# Nanobody variants against a Flavobacteriales AIG2-like protein

The surface covered by the nanobody was built mostly from loops, with contributions from helices and strands. It combined a tryptophan and several tyrosines with an acidic helical stretch and a loop bearing both arginine and glutamate. This surface belongs to the target, a gamma-glutamylcyclotransferase AIG2-like domain-containing protein from Flavobacteriales. All structures and binding outcomes described here were computed rather than measured.

Target sequence: MIHYLFVYGTLLKDANNDMSKFLASQSECIGQGYFKGKLYQVSWYPGAIVSDKSSEKVYGSIFKLKDAETVFNVLDEYEGIGEQYPKPHLFKKEQIIAFLEDGSSIEASVYVYNREIKGLNRVESGDFLSTMN

Starting nanobody: QLQLVESGGGLVQPGGSLRLSCEASGFTFSSYNSAWYRQAPGKQRELVAFIRGRRFTNYADSVKGRFTISRDNAKNTVYLQMNSLRPEDTAIYYCAKEDLSNEDPVKIYWGKGTPVTVSS

Predicted complex (target, then binder):
């Protein structure tokens, strides 16, 4: 079964870090796109929520995974998901519809923020890399 | 109540090394996400390095290869090893920790800062 991953956060921040290299070794970037949602600044990292009823978009990159189980096991730890982490977990994995620049759409997994959003600053552009300035 | 105390800053010549420490007290868990920030005079506070979860690290491009963030969970301490220091590394260095307890929203705790001066 083919699995896709949508990435909008710190994995896009520095292409030369170990996690970006891991992802590149285990996947193929198939393009840029968005999903319907809202982006927030949680800390030094962003967190998105899914919002089908909003016109807002969360922009990112879509990756076709080579070995989805291996990738998700590593990413779950990176995102703080597992019995060793306090609940509710900071992020959760969800399925979304990603819209690519060529007009196509694809179902992808995404790590979305799983805690209270009240008081968090919006990243109104929906694009985390644009807030790095 | 959570408290963060940085130490290890000081005056050092270019090319030198310093090791910063950030000891946390007033809480009992070691699974916090931790970061080092710095703020040079007249500039915005910038992220230098972070350690996420148990072992995932990341660095600002300006320090990659020279600085290493690490953690000693038994001592509840996070370190920043700074090698090959340059004058542009001169700043006040701040430890930051996220409280990952069940509180919403995520709370960020800041240390008082430790000054680092790199000058000949």
């Amino acid at each position: 079964m083919i699995h896709y991953l949508f990435v909008y956060g710190t994995l896009l921040k520095d292409a030369n870090n170990d996690m970006s290299k891991f992802l590149a070794s285990q996947s193929e970037c198939i393009g840029q796109g968005y999903f319907k949602g809202k982006l927030y600044q949680v800390s030094w990292y962003p967190g998105a929520i899914v919002s089908d009823k909003s016109s807002e978009k969360v922009y990112g990159s879509i990756f076709k995974l080579k070995d989805a189980e291996t990738v998700f096991n590593v990413l779950d730890e990176y995102e703080g998901i597992g019995e060793q982490y306090p609940k509710p977990h900071l992020f959760k994995k969800e399925q979304i519809i990603a819209f690519l620049e060529d007009g196509s759409s694809i179902e992808a997994s995404v790590y979305v923020y799983n805690r209270e959003i009240k008081g968090l600053n919006r990243v109104e552009s929906g694009d985390f890399l644009s807030t790095m300035n | 109540q959570l408290q963060l105390v940085e130490s290890g800053g000081g005056l050092v010549q270019p090319g030198g090394s310093l090791r910063l420490s950030c000891e946390a007290s007033g809480f009992t868990f070691s699974s916090y996400n931790s970061a080092w920030y710095r703020q040079a005079p007249g500039k915005q506070r910038e992220l230098v390095a972070f350690i996420r979860g148990r072992r995932f690290t990341n660095y600002a491009d300006s320090v990659k290869g020279r600085f290493t963030i690490s953690r000693d969970n038994a001592k509840n301490t996070v370190y920043l090893q700074m090698n090959s220091l340059r004058p542009e590394d001169t700043a006040i260095y701040y430890c930051a920790k996220e409280d990952l307890s069940n509180e919403d929203p995520v709370k960020i705790y800041w240390g008082k800062g430790t000054p680092v001066t790199v000058s000949s």

Residues are numbered sequentially along each chain, not by an antibody scheme. In the starting model, binder residues Asn33, Ala35, Tyr37, Leu47, Phe50 and Glu98 surrounded target Trp44. In the binder's CDR2, Arg52 and Arg55 formed salt bridges with target Glu79 and Glu77, respectively, while CDR3 ran along target Arg115 and Glu116. Each trial was built on and compared with the incumbent, the best design up to that point.

## Trial 1: V106I

The CDR3 mutation V106I left predicted affinity about unchanged and was not retained. Valine had only grazed target Leu90, Tyr113 and Arg115, whereas isoleucine, larger by a methylene group, rested against Leu90. This small gain in hydrophobic contact brought no evident advantage.

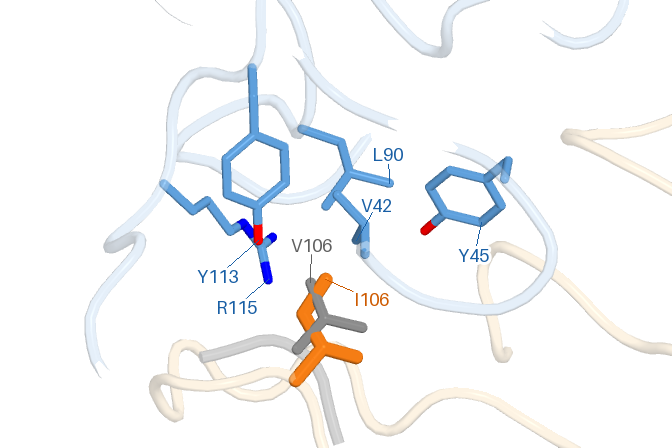
V106I beside target Leu90, Tyr113 and Arg115, with the old side chain in gray, the new one in orange and target residues in blue. Here and below, any dashes link polar atoms that lie close in one sampled model; the text goes by what most predictions agree on, which may be fewer bonds.

## Trial 2: P105E

With P105E, also in CDR3, predicted binding was stronger, and the variant became the incumbent. Proline had made marginal contact with target Lys118, while glutamate hydrogen-bonded to target Arg115 through its own backbone. Proline lacks an amide hydrogen and restricts the chain, so its removal may have mattered more than the added charge. Elsewhere, binder Tyr32 gained hydrogen bonds to the backbone of target Tyr78 and Gly80, although binder Asp104 lost contacts with target Glu116.

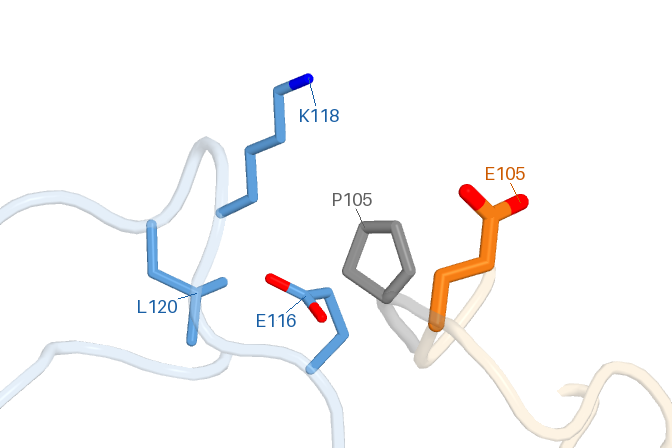
P105E with target Glu116, Lys118 and Leu120.

## Trial 3: G53Y

G53Y in CDR2 ranked about level with the incumbent, so Gly53 stayed. The tyrosine lay against target Gly80 and Tyr85, where glycine had scarcely reached Tyr85. However, binder Tyr32 lost its contact with Gly80 and its hydrogen bonds to the target backbone. The new ring therefore seemed to exchange one set of interactions for another.

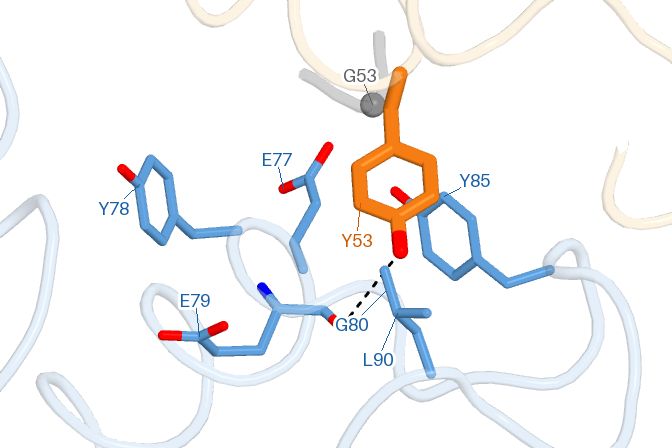
G53Y with target residues Glu77 to Gly80, Tyr85 and Leu90.

## Trial 4: Y59F+V106L

The pair Y59F+V106L was predicted to be harmless but no improvement, and neither mutation was kept. In CDR2, Tyr59 had brushed target Asp14, while Phe59 had no consistent partner, and the salt bridge from binder Lys64 to Asp14 also disappeared. In CDR3, Leu106 settled against target Leu90, as isoleucine had. Neither trial suggested a benefit from enlarging binder position 106.

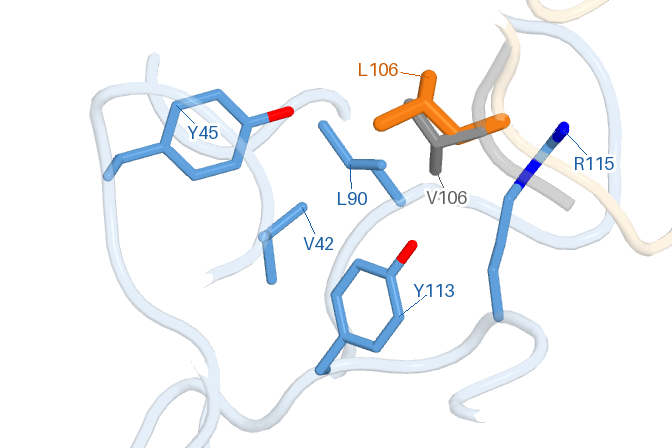
V106L with target Val42, Tyr45, Leu90, Tyr113 and Arg115.

## Trial 5: R54Y+A96I

R54Y+A96I produced a large increase in predicted affinity, and both mutations were carried forward. In CDR2, Arg54 had only skirted target Glu77 and Gln84. Tyr54 lay against target Gln84 and Tyr85 and hydrogen-bonded to the Gln84 backbone. Tyrosine plausibly suits this loop because it offers a flat packing surface together with a hydroxyl for an exposed peptide group.

In CDR3, Ala96 had been at the edge of contact with target Trp44, and Ile96 remained so with Ser43 and Trp44. Binder Asn33 gained a hydrogen bond to target Tyr45, while binder Tyr32 lost its bonds to the target backbone. The direct contacts pointed toward Tyr54, but the effects of the two mutations were not separated.

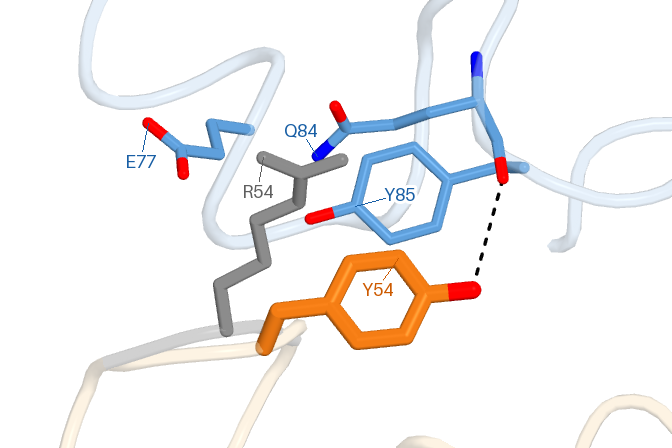
R54Y with target Glu77, Gln84 and Tyr85.

## Trial 6: Y32P+S34T

The CDR1 mutations Y32P+S34T were favored by the calculation and gave a new incumbent. Tyr32 had covered target Gly80, Tyr85 and Pro86, of which proline kept only Tyr85. Thr34, like the serine before it, hardly touched target Trp44.

The gains appeared elsewhere, as binder Phe29, Ile96 and Glu105 came to rest against target Pro86, Trp44 and Glu116, respectively. Proline and the β-branched threonine both limit backbone freedom, so either or both may have shaped CDR1 in a way that seated the nanobody better.

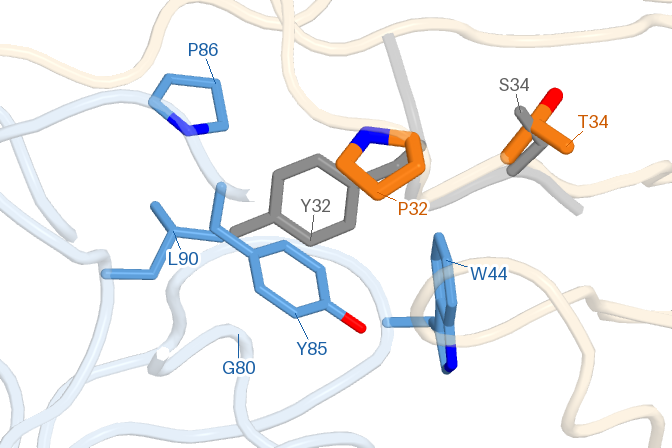
Y32P+S34T with target Trp44, Gly80, Tyr85 and Pro86.

## Trial 7: Y54R+L100Q

Y54R+L100Q ranked far worse and was discarded. Arginine at CDR2 position 54 still met target Gln84, but lost the hydrogen bond to its backbone and the packing with target Tyr85. In CDR3, Leu100 had contacted target Pro86 and Arg115, with its backbone hydrogen-bonded to the latter. The more polar glutamine lay against target Leu90 instead. Binder Asn33, Glu98 and Glu105 also lost hydrogen bonds, suggesting a broad disturbance that could not be assigned to either mutation alone.

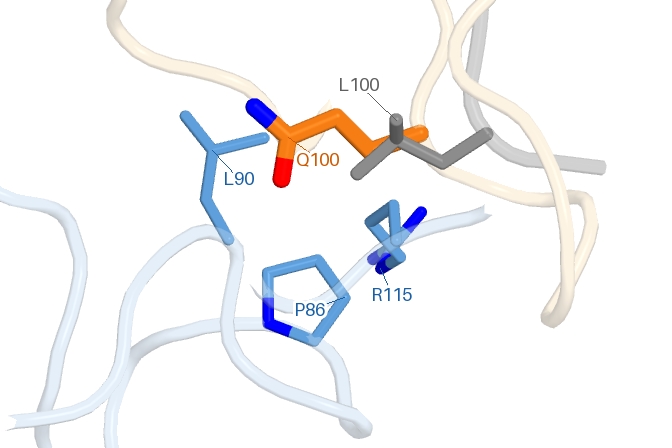
L100Q with target Pro86, Leu90 and Arg115.

## Trial 8: N33V

The single CDR1 mutation N33V made predicted binding much weaker, and the incumbent stood. Asparagine had rested on target Trp44 while hydrogen-bonding to target Tyr45. Valine touched both rings, but its side chain cannot form hydrogen bonds. The bond from binder Glu98 to target Ser43 was lost as well. Since the two residues are similar in size, the result suggested that this site needs a polar partner despite its aromatic lining.

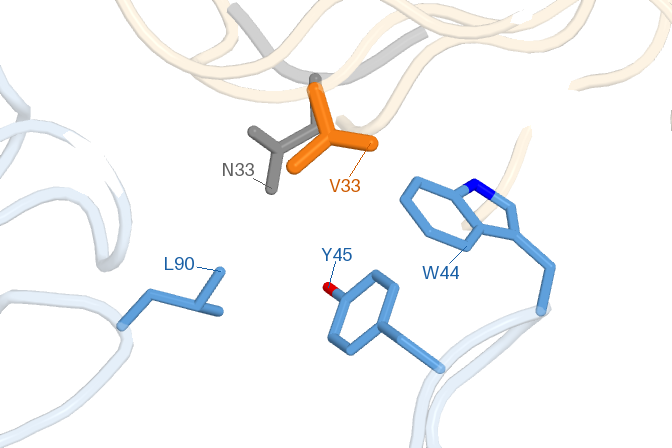
N33V with target Trp44, Tyr45 and Leu90.

## Trial 9: Y54R+E98D

For Y54R+E98D, predicted affinity decreased sharply, and the pair was rejected. Binder Arg54 made only glancing contact with the target loop that tyrosine had engaged. In CDR3, Glu98 had hydrogen-bonded to both target Ser43 and Tyr45. Aspartate contacted target Trp44 and kept the bond to Tyr45 but not that to Ser43, possibly because it is shorter. Binder Asn33 again lost its bond to Tyr45. Both variants carrying Y54R had now fared badly, which supported a role for the tyrosine, although each included a second mutation.

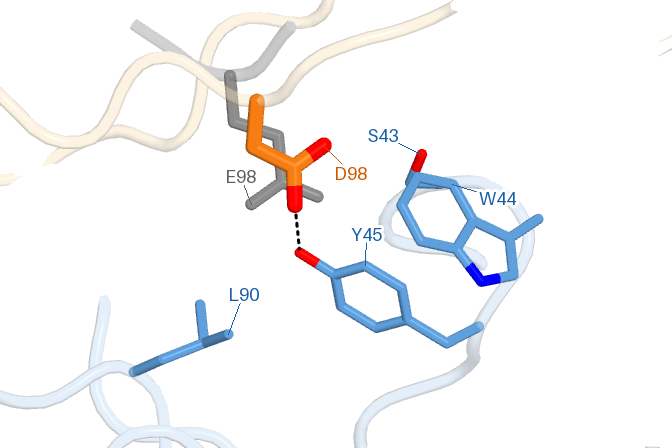
E98D with target Ser43, Trp44, Tyr45 and Leu90.

## Trial 10: L100E+E103L

L100E+E103L, which swapped a leucine and a glutamate within CDR3, was predicted to be harmful and was not adopted. Glu100 formed a salt bridge with target Arg115 in place of leucine's packing and backbone hydrogen bond. Leu103 took up contact with target Pro86 and preserved that position's backbone bond to Arg115. Further along the loop, binder Glu105 and Val106 lost interactions with Arg115. A new charge pair apparently did not compensate for a looser fit around this arginine.

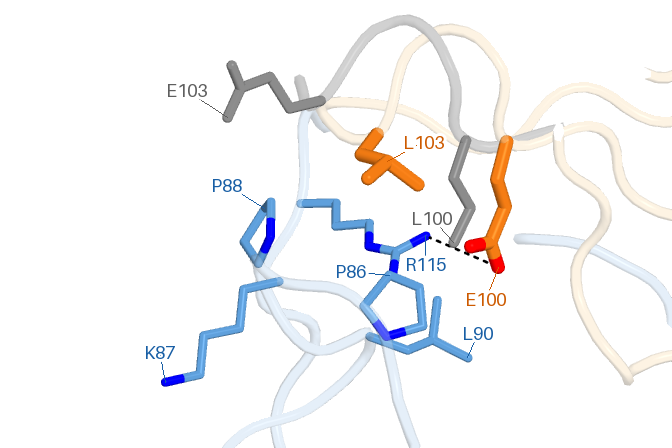
L100E+E103L with target Pro86, Pro88, Leu90 and Arg115.

## Trial 11: S31R+N33Y

S31R+N33Y in CDR1 was strongly disfavored by the calculation, leaving the incumbent in place. Ser31 had lightly touched target Pro86 and Leu90, and arginine found no stable contact. Tyr33 remained against target Trp44, reached Leu90 and hydrogen-bonded to the backbone of target Glu79 and Gly80, but did not bond to target Tyr45. Hydrogen bonds to other partners may be a poor substitute for that one, though Arg31 could have shared responsibility.

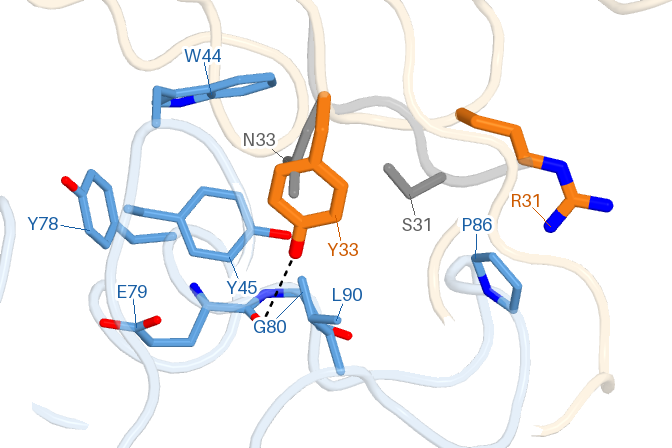
S31R+N33Y with target Trp44, Tyr45, Glu79, Gly80, Pro86 and Leu90.

## Trial 12: S31L+R52W

The variant S31L+R52W ranked much worse and was set aside. In CDR1, Leu31 made fuller contact than serine, lying against target Tyr85 and Leu90. In CDR2, Trp52 preserved arginine's packing with target Tyr45 and Tyr78, added target Trp44 and bonded to the Tyr78 backbone, but gave up the salt bridge with target Glu79. Binder Asn33 and Tyr54 also lost their hydrogen bonds. The extra hydrophobic bulk seemed to come at the expense of more valuable polar interactions.

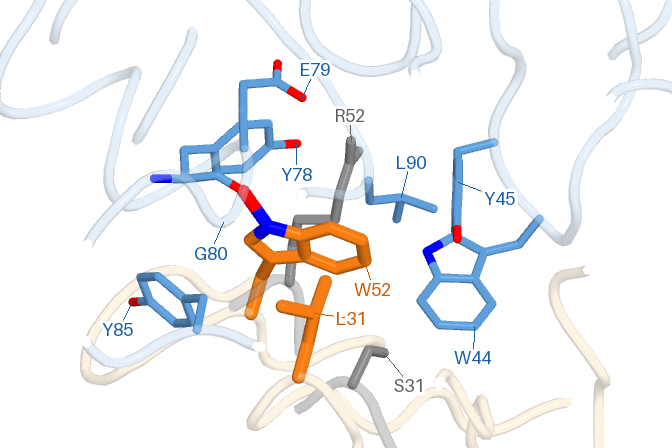
S31L+R52W with target Trp44, Tyr45, Tyr78, Glu79, Tyr85 and Leu90.

## Trial 13: R55K+F56H

With R55K+F56H in CDR2, predicted binding was weaker, and both original residues were retained. Lysine conserved the charge of Arg55 but not its salt bridge or packing with target Glu77, perhaps for want of arginine's reach and broad guanidinium group. Phe56 had spanned target Met19, Val74, Glu77 and Tyr78, whereas the smaller, more polar histidine kept only Met19 and Tyr78. Either loss on this helical surface could have explained the result.

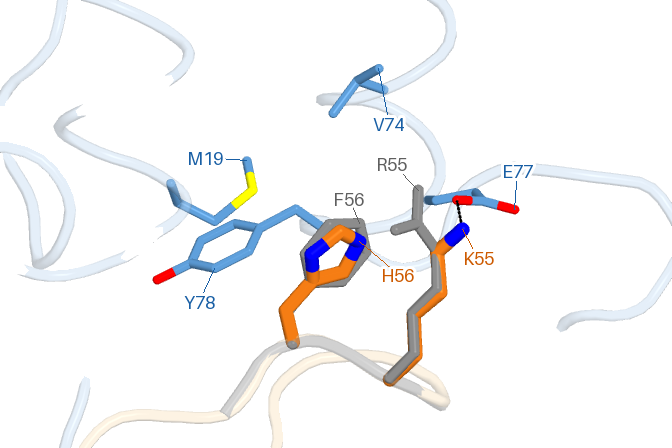
R55K+F56H with target Met19, Val74, Glu77 and Tyr78.

## Trial 14: N58S

N58S in CDR2 was essentially neutral in the calculation, and the incumbent was unchanged. Asparagine had leaned on target Asn17, while serine hydrogen-bonded to target Asp14 and Asn17. Such bonds compete with water, which may explain why this polar loop accepted either small side chain.

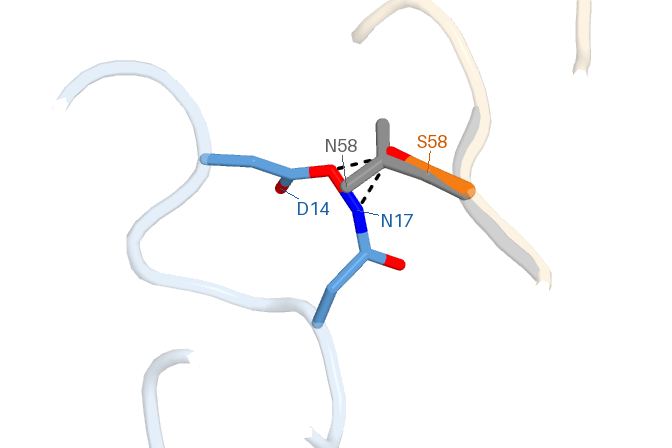
N58S with target Asp14 and Asn17.

## Trial 15: N33W+E103D

N33W+E103D greatly decreased predicted affinity and was not kept. In CDR1, Trp33 contacted target Trp44, Tyr45, Glu79, Leu90 and Phe91, but lacked asparagine's hydrogen bond to Tyr45. Binder Arg52, Tyr54 and Arg55 all lost interactions, as though the large ring had displaced CDR2. In CDR3, Asp103 lost the backbone hydrogen bond that Glu103 had made to target Arg115, so it too may have contributed.

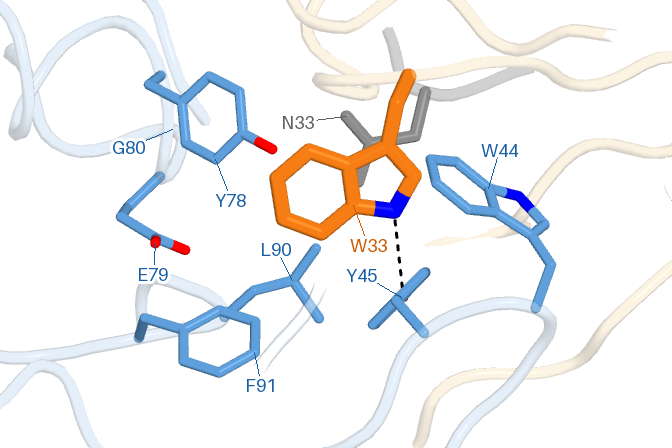
N33W with target Trp44, Tyr45, Glu79, Leu90 and Phe91.

## The final design: Y32P+S34T+R54Y+A96I+P105E

The best design overall was the incumbent established in trial 6. It ranked far better than the starting nanobody, and its interface was predicted with confidence.

Final nanobody: QLQLVESGGGLVQPGGSLRLSCEASGFTFSSPNTAWYRQAPGKQRELVAFIRGYRFTNYADSVKGRFTISRDNAKNTVYLQMNSLRPEDTAIYYCIKEDLSNEDEVKIYWGKGTPVTVSS

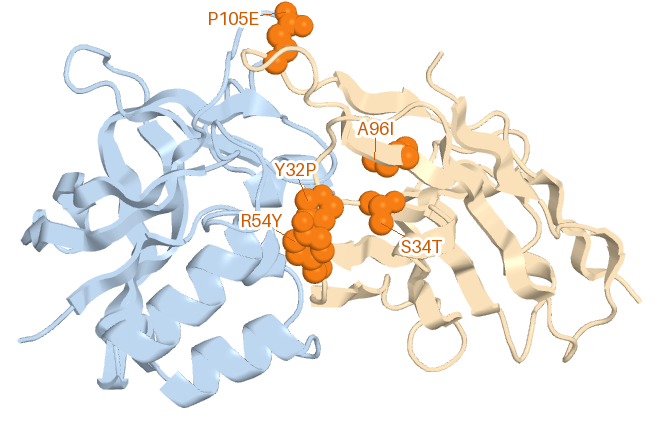
The whole final complex, with the target in pale blue, the binder in pale orange and side chains that differ from the start as orange spheres.

## What the target wants from a binder

The predictions favored a binder that enclosed target Trp44 with nonpolar residues (Ala35, Leu47, Phe50 and Ile96) while offering hydrogen bonds to its neighbors, from Asn33 to target Tyr45 and from Glu98 to target Ser43 and Tyr45. The evidence was clearest for the small polar Asn33. Its bond to Tyr45 appeared with the largest predicted gain and was absent in every large loss.

In CDR2, the favored arrangement placed arginines at 52 and 55 opposite target Glu79 and Glu77, phenylalanine at 56 on the helical patch, and tyrosine at 54 against target Gln84 and Tyr85. In CDR3, it combined leucine at 100 with a backbone able to bond to target Arg115, including glutamate rather than proline at 105. In CDR1, Pro32 and Thr34 were favored together. Apart from those at binder positions 33 and 105, these preferences rested on paired mutations or on modelled contacts alone.

The substitutions tried at binder positions 53, 58, 59 and 106 made little predicted difference. The calculation disfavored variants with hydrophobic or bulky aromatic residues at 33 or 52, a shorter acid at 98, or a polar residue at 100. Added contact was not rewarded when it came at the cost of the existing hydrogen bonds and salt bridges around target Tyr45, Glu79 and Arg115.